# Reading a nanobody interface with a Rieske subunit

The target was the cytochrome bc1 complex Rieske iron-sulfur subunit from an Actinomycetes bacterium.

Target sequence: MGITRRYLLRTGWKIGGGMLALLAGWTSWELLRPLTVAGASGKMKLGSPANYKAGTATFVNQGRLWVSNADGHLFALSQKCPHLGCRVPFCESSGRFECPCHGSVFDIAGEWISGPSPRGMDQHPLTVENDVLIVDTSQKINGPDHGAVAFLTDSKGPACAGNG

Starting nanobody, numbered sequentially along the chain: EVQLVESGGGLVQPGGSLRLSCAASDYSFSDFSFGWYRQAPGKGREFVAAISRRGRTLYADSVKGRFTISRDNSKNTVYLQMNSLRAEDTAVYYCAAYPYRGYEDSYWGQGTQVTVSS

Co-folded model of the target and the binder:
């Protein structure tokens, strides 16, 4: 009914060898499997969502995009106007994005208000992971159709002078 | 998914009025903006009016001062009051709903015919 010393030593060596093989396989798999790394796929970390207050638009030069907060909802908006690709600044006095080239106007969520743009400002995918805002600049989402004005509010004041 | 049903279309004389309704179902009405569009035979779809979730409005120049868009969140309904109607307002009128999330561009109703003629 007992187990011989030889059997225990032979089985123990086999168990030990099997565990080493599994560890080697696991470590090799961990070293060889592809990793998703921020920045390598066009993803940018933009800090805490709390840094982007409601009613504000913050330019992120590295991604050539705006982070706007429309009533608690965050957007990553391309600075390129959908009309002909002009850079679209945010006008603090009106609370609107105002394209200087041909006079397209968008609300703080990038929704079209007026002008020749065929749609709202294009967007980048935006997510939150562990209280960090992540934008994927490698992907573009076309802006919303005319009439999509979920976040439209009154103008805060005068348009920026000299915009077309 | 939002389902939209337009109603209130019909035949009216020039200078007359109609009120279109767009009933929304199976959704939280208060989170969306809505728009009215129209399409005359042989022509492309034309933006008419839009209303934000907070009630701000936007109008095409051709209807400004004559048409009024409104919403009643308690009835999940959007209205288009059309006054001083003209022959060029003759079209099928469509209601569209826009979620604030980018990829869901719009949900559309079936349309209601508005005909302005003597």
């Amino acid at each position: 009914m007992g187990i011989t010393r030889r059997y225990l030593l032979r089985t123990g060596w086999k168990i030990g060898g099997g565990m080493l093989a599994l560890l080697a396989g696991w470590t090799s798999w961990e070293l060889l499997r592809p990793l998703t790394v921020a920045g390598a796929s066009g993803k940018m970390k933009l800090g805490s969502p709390a840094n982007y207050k409601a009613g504000t638009a913050t330019f992120v030069n590295q991604g050539r995009l705006w982070v706007s907060n429309a009533d608690g909802h965050l957007f990553a908006l391309s600075q390129k106007c959908p009309h002909l690709g002009c850079r679209v600044p945010f006008c603090e006095s009106s609370g609107r994005f105002e394209c200087p080239c041909h006079g397209s106007v968008f609300d703080i969520a990038g929704e079209w208000i007026s002008g020749p743009s065929p749609r709202g400002m294009d967007q980048h995918p935006l997510t939150v992971e562990n209280d960090v805002l992540i934008v994927d600049t490698s992907q573009k989402i076309n802006g919303p159709d005319h009439g999509a004005v979920a976040f439209l509010t009154d103008s805060k004041g005068p348009a920026c002078a000299g915009n077309g | 998914e939002v389902q939209l049903v337009e109603s209130g279309g019909g035949l009216v004389q020039p200078g007359g009025s109609l009120r279109l309704s767009c009933a929304a179902s199976d959704y939280s009405f208060s989170d969306f903006s809505f728009g009215w569009y129209r399409q005359a035979p042989g022509k492309g779809r034309e933006f008419v009016a839009a209303i934000s979730r907070r009630g701000r409005t936007l109008y095409a120049d051709s209807v400004k001062g004559r048409f009024t868009i409104s919403r009643d969140n308690s009835k999940n309904t959007v209205y288009l009051q059309m006054n001083s109607l003209r022959a060029e307002d003759t079209a099928v009128y469509y209601c569209a709903a826009y979620p604030y999330r980018g990829y869901e561009d719009s949900y559309w109703g079936q349309g209601t015919q508005v005909t302005v003629s003597s």

All structures and binding effects here are predictions from scoring computer-built interfaces, not measurements.

## The CDR2 side

In step 1, the nanobody mutation R56->K ranked about level with the starting design. Arginine and lysine at this CDR2 position both lay against target L152, T153 and D154 and formed a salt bridge with D154. Either long, positive side chain apparently served, and R56 stayed.

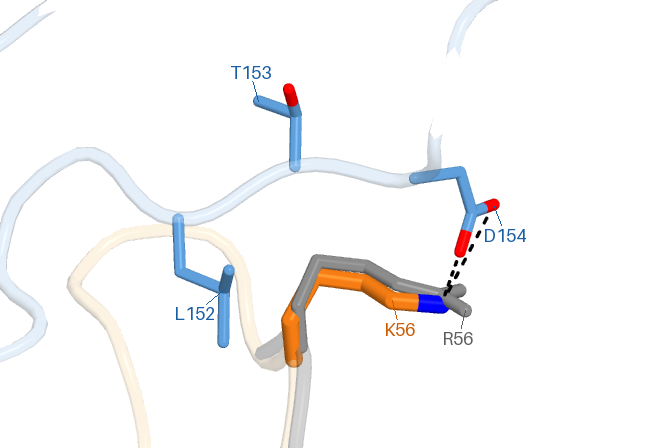
R56->K is shown with the old side chain in gray, the new one in orange and target L152, T153 and D154 in blue. Dashes in these pictures mark polar contacts in a single prediction; the discussion ignores those that don't recur across predictions.

Step 2, L58->D, was predicted to impair binding severely. L58 in CDR2 had rested against target W112 and I113, and the variant could not be placed reliably. Putting a carboxylate against these nonpolar side chains probably cost both hydrophobic contact and hydration of the charge.

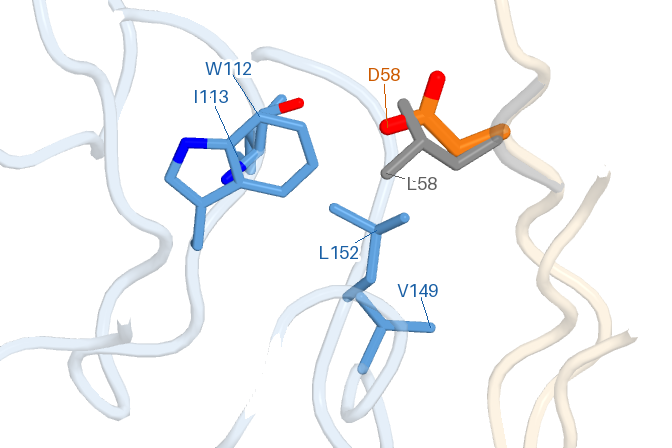
L58->D is overlaid on the earlier pose beside target W112, I113, V149 and L152.

Step 3 combined R54->H + L58->H + Y100->F and ranked far lower. Binder R54 had formed a salt bridge with target D71, while Y100 in CDR3 hydrogen-bonded to target H73 and touched F151. Histidine is mostly uncharged yet more polar than leucine, and phenylalanine lacks tyrosine's hydroxyl, so each change could have hurt. No dependable model emerged to separate them.

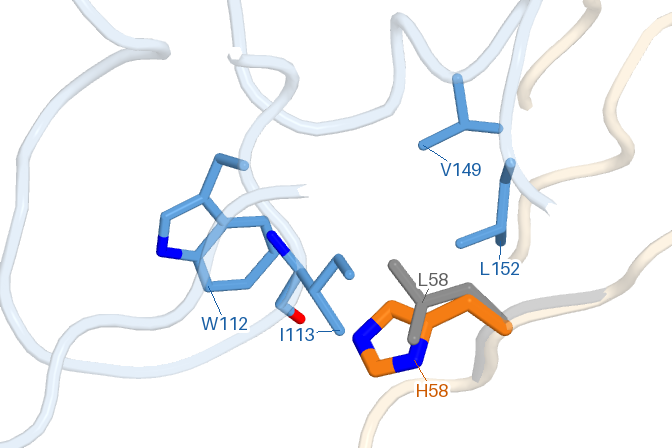
L58->H is superimposed on the earlier pose near target W112, I113, V149 and L152.

## CDR3 and the target loop around V149

With S52->V + Y103->R in step 4, the modelled interface improved. In CDR2, serine had touched only target V149, whereas valine also reached A150, a sensible nonpolar match. In CDR3, Y103 had no stable partner, but arginine hydrogen-bonded to target Q123. Meanwhile, binder S33 lost its packing against target V149 and A150, and binder R53 lost its salt bridge to D71. Neither mutation can be credited alone, and both were carried forward.

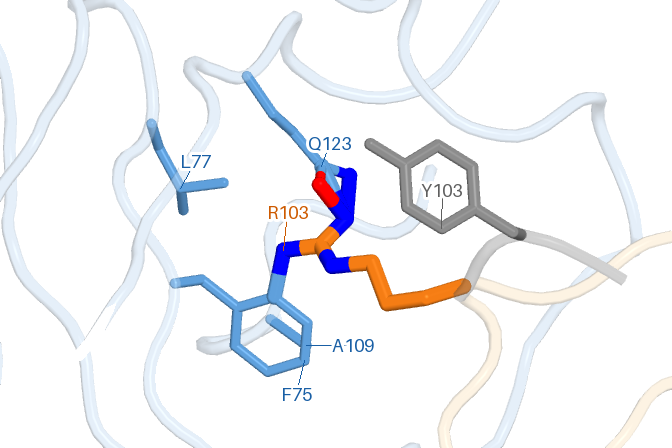
Y103->R appears near target F75, L77, A109 and Q123, with the old binder laid onto the new pose.

Step 5, Y100->S + R101->L, ranked far worse than the best design so far. Binder Y100 had been hydrogen-bonding to target D71 and leaning on H73, while R101 only grazed the surface. The variant had no trustworthy placement. Serine was probably too short to replace tyrosine, although the loss of arginine may also have mattered.

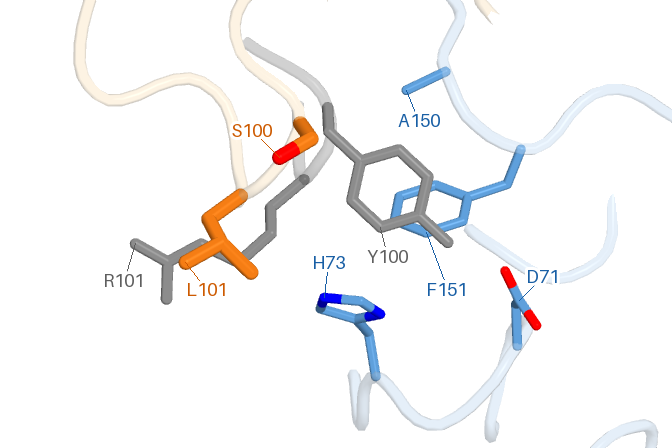
Y100->S + R101->L is overlaid on the earlier pose by target D71, H73, A150 and F151.

In step 6, Y98->F + Y100->L + R103->Y was greatly inferior by the score. These CDR3 positions had supplied packing against target A148, a hydrogen bond to D71 and another to Q123, respectively. The new arrangement was uncertain, so the loss of polar groups is only a possible explanation.

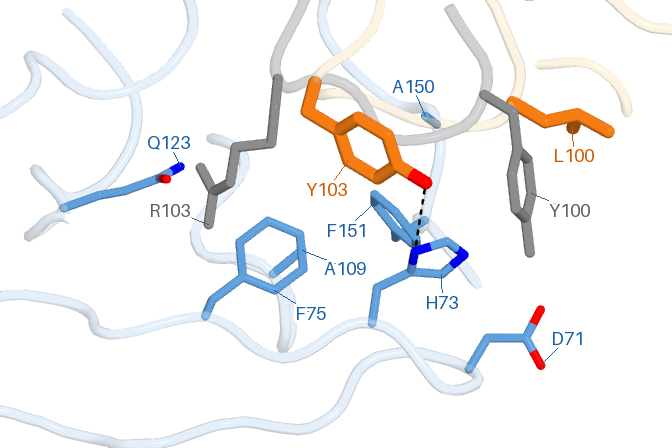
Y100->L + R103->Y is shown with target residues including D71, H73, F75 and Q123.

Step 7 made Y98->L alone, and the modelled interface deteriorated sharply. The tyrosine had lain against target A148, and with leucine no convincing complex was found. A broad, flat ring may cover this small residue and the adjoining backbone better than a shorter, branched side chain.

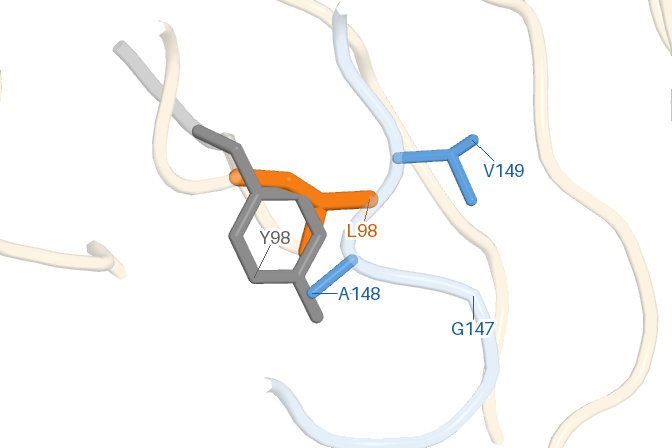
Y98->L is laid onto the earlier pose next to target G147, A148 and V149.

Step 8, A50->M + L58->Y, ranked much lower. In CDR2, A50 had sat against target G147 and L58 against W112 and I113. Both replacements are larger, which suggests crowding where the chains approach closely, but the variant's position was too uncertain to confirm this.

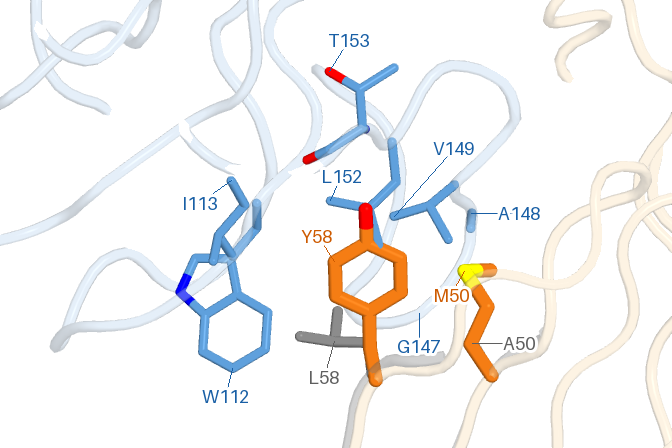
A50->M + L58->Y is overlaid on the earlier pose among target residues including W112, I113, G147 and V149.

For S33->T + R103->Q in step 9, a large impairment of binding was predicted. S33 in CDR1 had hydrogen-bonded to the backbone of target V149, and binder R103 to target Q123. Threonine's extra methyl group might disturb the first bond, and the shorter, neutral glutamine the second. Without a reliable structure, the cause remained open.

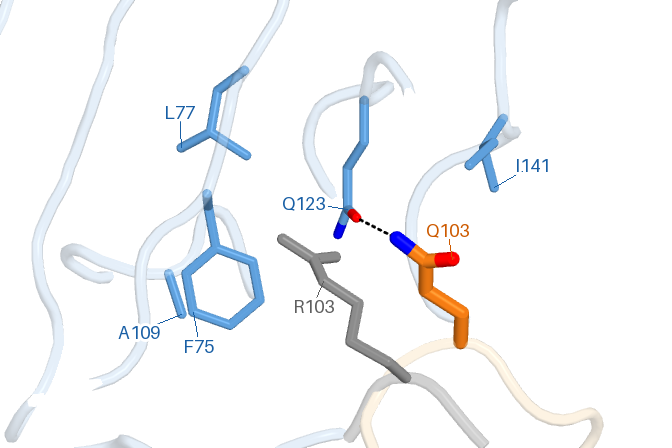
R103->Q is shown near target F75, L77, A109, Q123 and I141.

## CDR2 against the target's W112 and D154 loops

Step 10, V52->S + L58->K, was far inferior by the score. Serine kept target V149 but gave up A150. Lysine left target I113, lay along W112 and V149, and hydrogen-bonded to the backbones of W112 and H146. Binder Y37, A50 and R53 also gained contacts, but S33 lost its backbone bond to target V149. The added polar contacts apparently could not repay what was lost.

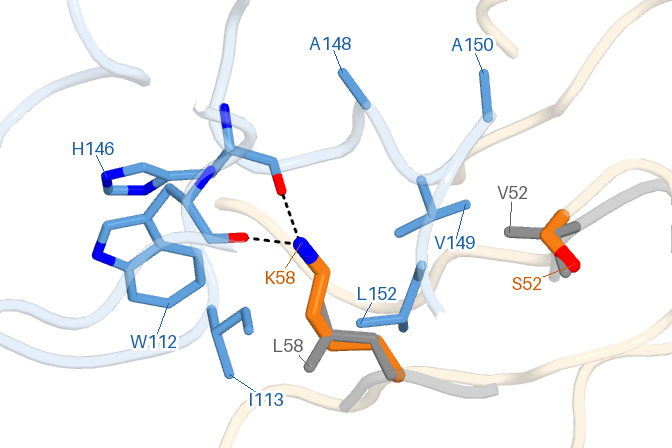
V52->S + L58->K is drawn with target residues including W112, I113, H146, V149 and A150.

Step 11 repeated R56->K, which now ranked higher and was kept. Both side chains touched target L152 and formed a salt bridge with D154, so the contacts do not explain the gain. Unlike in step 1, the binder carried V52 and R103, suggesting that a mutation's value can depend on its background.

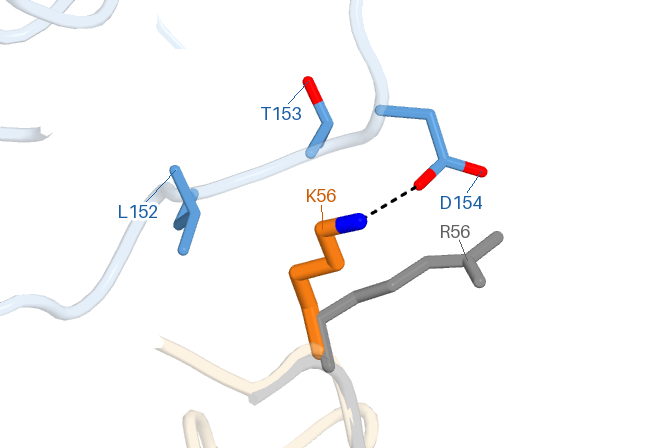
R56->K is seen beside target L152, T153 and D154.

## CDR1, CDR3 and the target strand at H73

Step 12, S33->N + Y100->L, ranked far worse than the best design so far. Binder S33 had hydrogen-bonded to the target V149 backbone, but asparagine merely brushed V149 and A150. Binder Y100 had bonded to target D71 and contacted H73 and F151, whereas leucine only skimmed A150. Binder V52 and R103 lost packing as well. Either missing hydrogen bond, or the missing ring, could have loosened the fit.

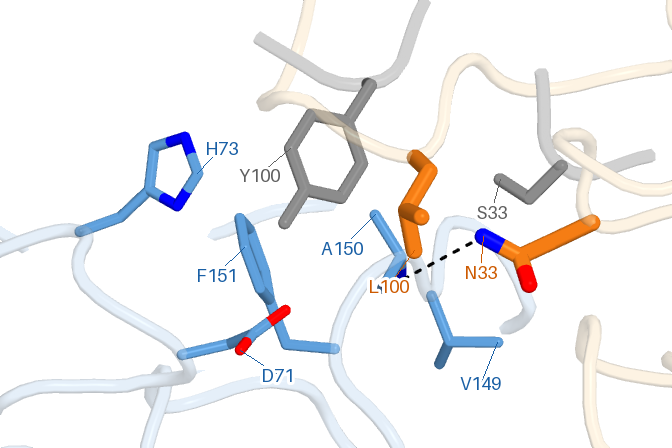
S33->N + Y100->L is shown with target D71, H73, V149, A150 and F151.

Step 13, P99->L + R101->P + G102->R, was predicted to improve binding, and all three CDR3 mutations were kept. Position 99 had no lasting target contact before or after. R101 had scarcely reached target H73, whereas proline nestled against H73 and F151, as its ring often does with aromatic side chains. G102 had no steady partner, but arginine hydrogen-bonded to the backbone of target L74 and lay against F75.

Binder R103 also shifted, trading contacts with target F75 and the A109 backbone for packing along A148, V149 and A150. The gain may reflect a better fit of the whole loop, and no single mutation was isolated.

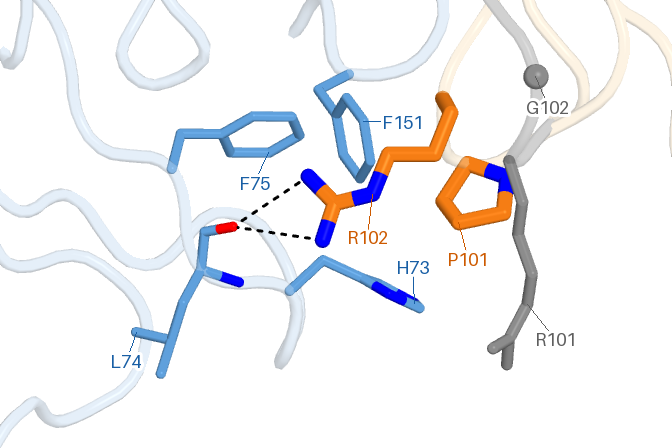
R101->P + G102->R is drawn against target H73, L74, F75 and F151.

## The rim of CDR1 and CDR2

In step 14, S28->T + R53->T ranked far lower than the best design so far. Neither S28 in CDR1 nor R53 in CDR2 had a persistent target contact at this stage, yet the variant could not be positioned with confidence. The contacts leave this unexplained, though altered loop shape is possible.

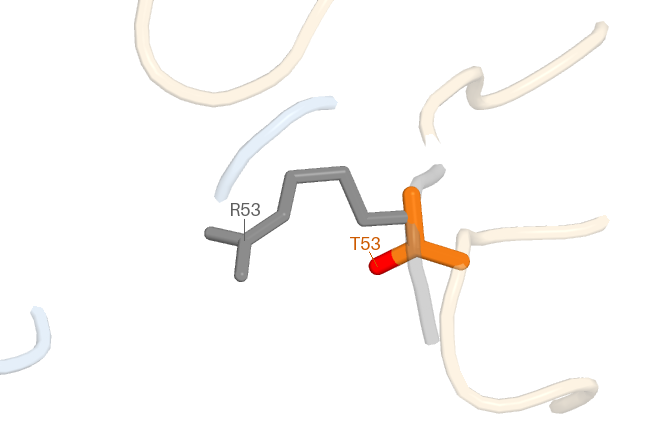
R53->T is shown with no target residue close enough to draw.

## The CDR2 and CDR3 flanks

With L58->R + R102->P in step 15, the modelled interface deteriorated greatly. Binder L58 had contacted target W112 and I113, and R102 had engaged L74 and F75. No credible bound arrangement remained. Charge at 58 probably suited the nonpolar patch poorly, while proline at 102 would lack arginine's reach and hydrogen-bond donors.

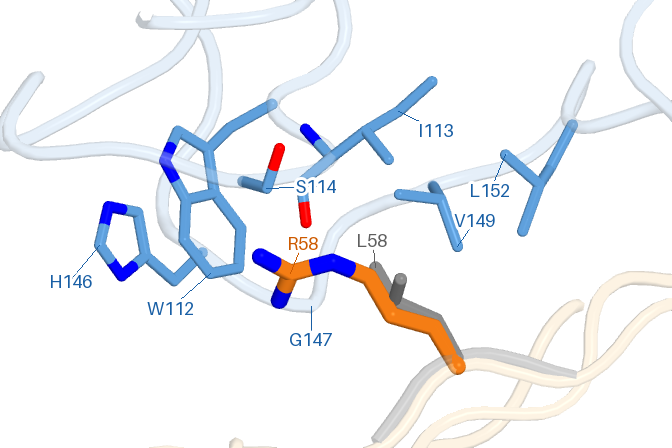
L58->R is overlaid on the earlier pose near target residues including W112, I113, H146 and V149.

Step 16, K56->M + Y100->W + P101->T, ranked lower and was not kept. Methionine preserved the packing against target L152, T153 and D154 but lost the salt bridge. Tryptophan still touched target H73 and F151, without tyrosine's hydrogen bonds to D71 and H73. Threonine lost proline's contacts, and binder R103 lost its packing along target A148 to A150. Retaining bulk at 56 and 100 apparently did not offset these combined losses.

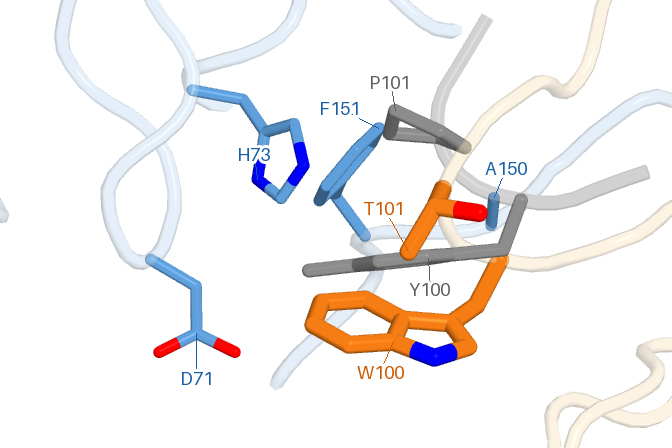
Y100->W + P101->T is shown by target D71, H73, A150 and F151.

## The interface as a whole

The best design came from step 13 and carried S52->V + R56->K + P99->L + R101->P + G102->R + Y103->R. It ranked far higher than the start, with a confidently predicted interface.

Final sequence: EVQLVESGGGLVQPGGSLRLSCAASDYSFSDFSFGWYRQAPGKGREFVAAIVRRGKTLYADSVKGRFTISRDNSKNTVYLQMNSLRAEDTAVYYCAAYLYPRREDSYWGQGTQVTVSS

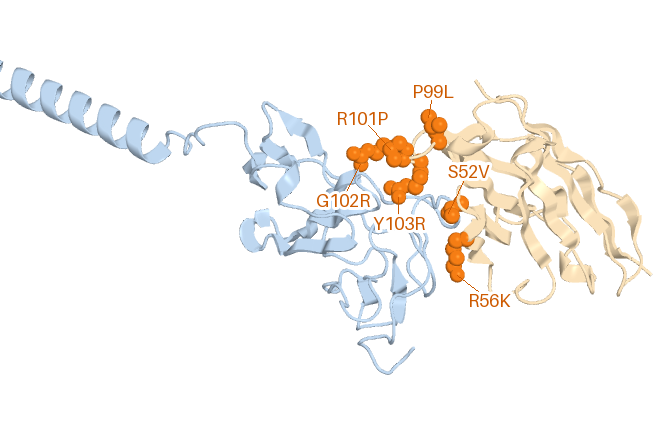
The final complex shows the target in pale blue and the binder in pale orange, with side chains that differ from the start as orange spheres.

Along the target loop from H146 to A150, the predictions favored close packing and backbone hydrogen bonds. Binder S33 and Y37 bonded to the backbones of target V149 and H146, F47 and the small A50 met G147, V52 covered V149 and A150, and the aromatic Y98 lay on A148. Nearby, they favored a medium-sized nonpolar leucine at binder 58 against target W112 and I113, and a positive side chain at 56, lysine in this background, facing target D154.

In CDR3, the favored combination had Y100 offering a ring and a hydroxyl to target D71, H73 and F151, with P101 against H73 and F151. Binder R102 engaged target L74 and F75, while R103 lay along A148 to A150 and, in the final model, formed a salt bridge with target E111.

The clearest things to avoid, each tested alone, were aspartate at binder 58 and leucine at 98. With less certainty, because the mutations came in groups, the predictions also disfavored other polar or bulky residues at 58, larger side chains at 33 and 50, and replacing Y100.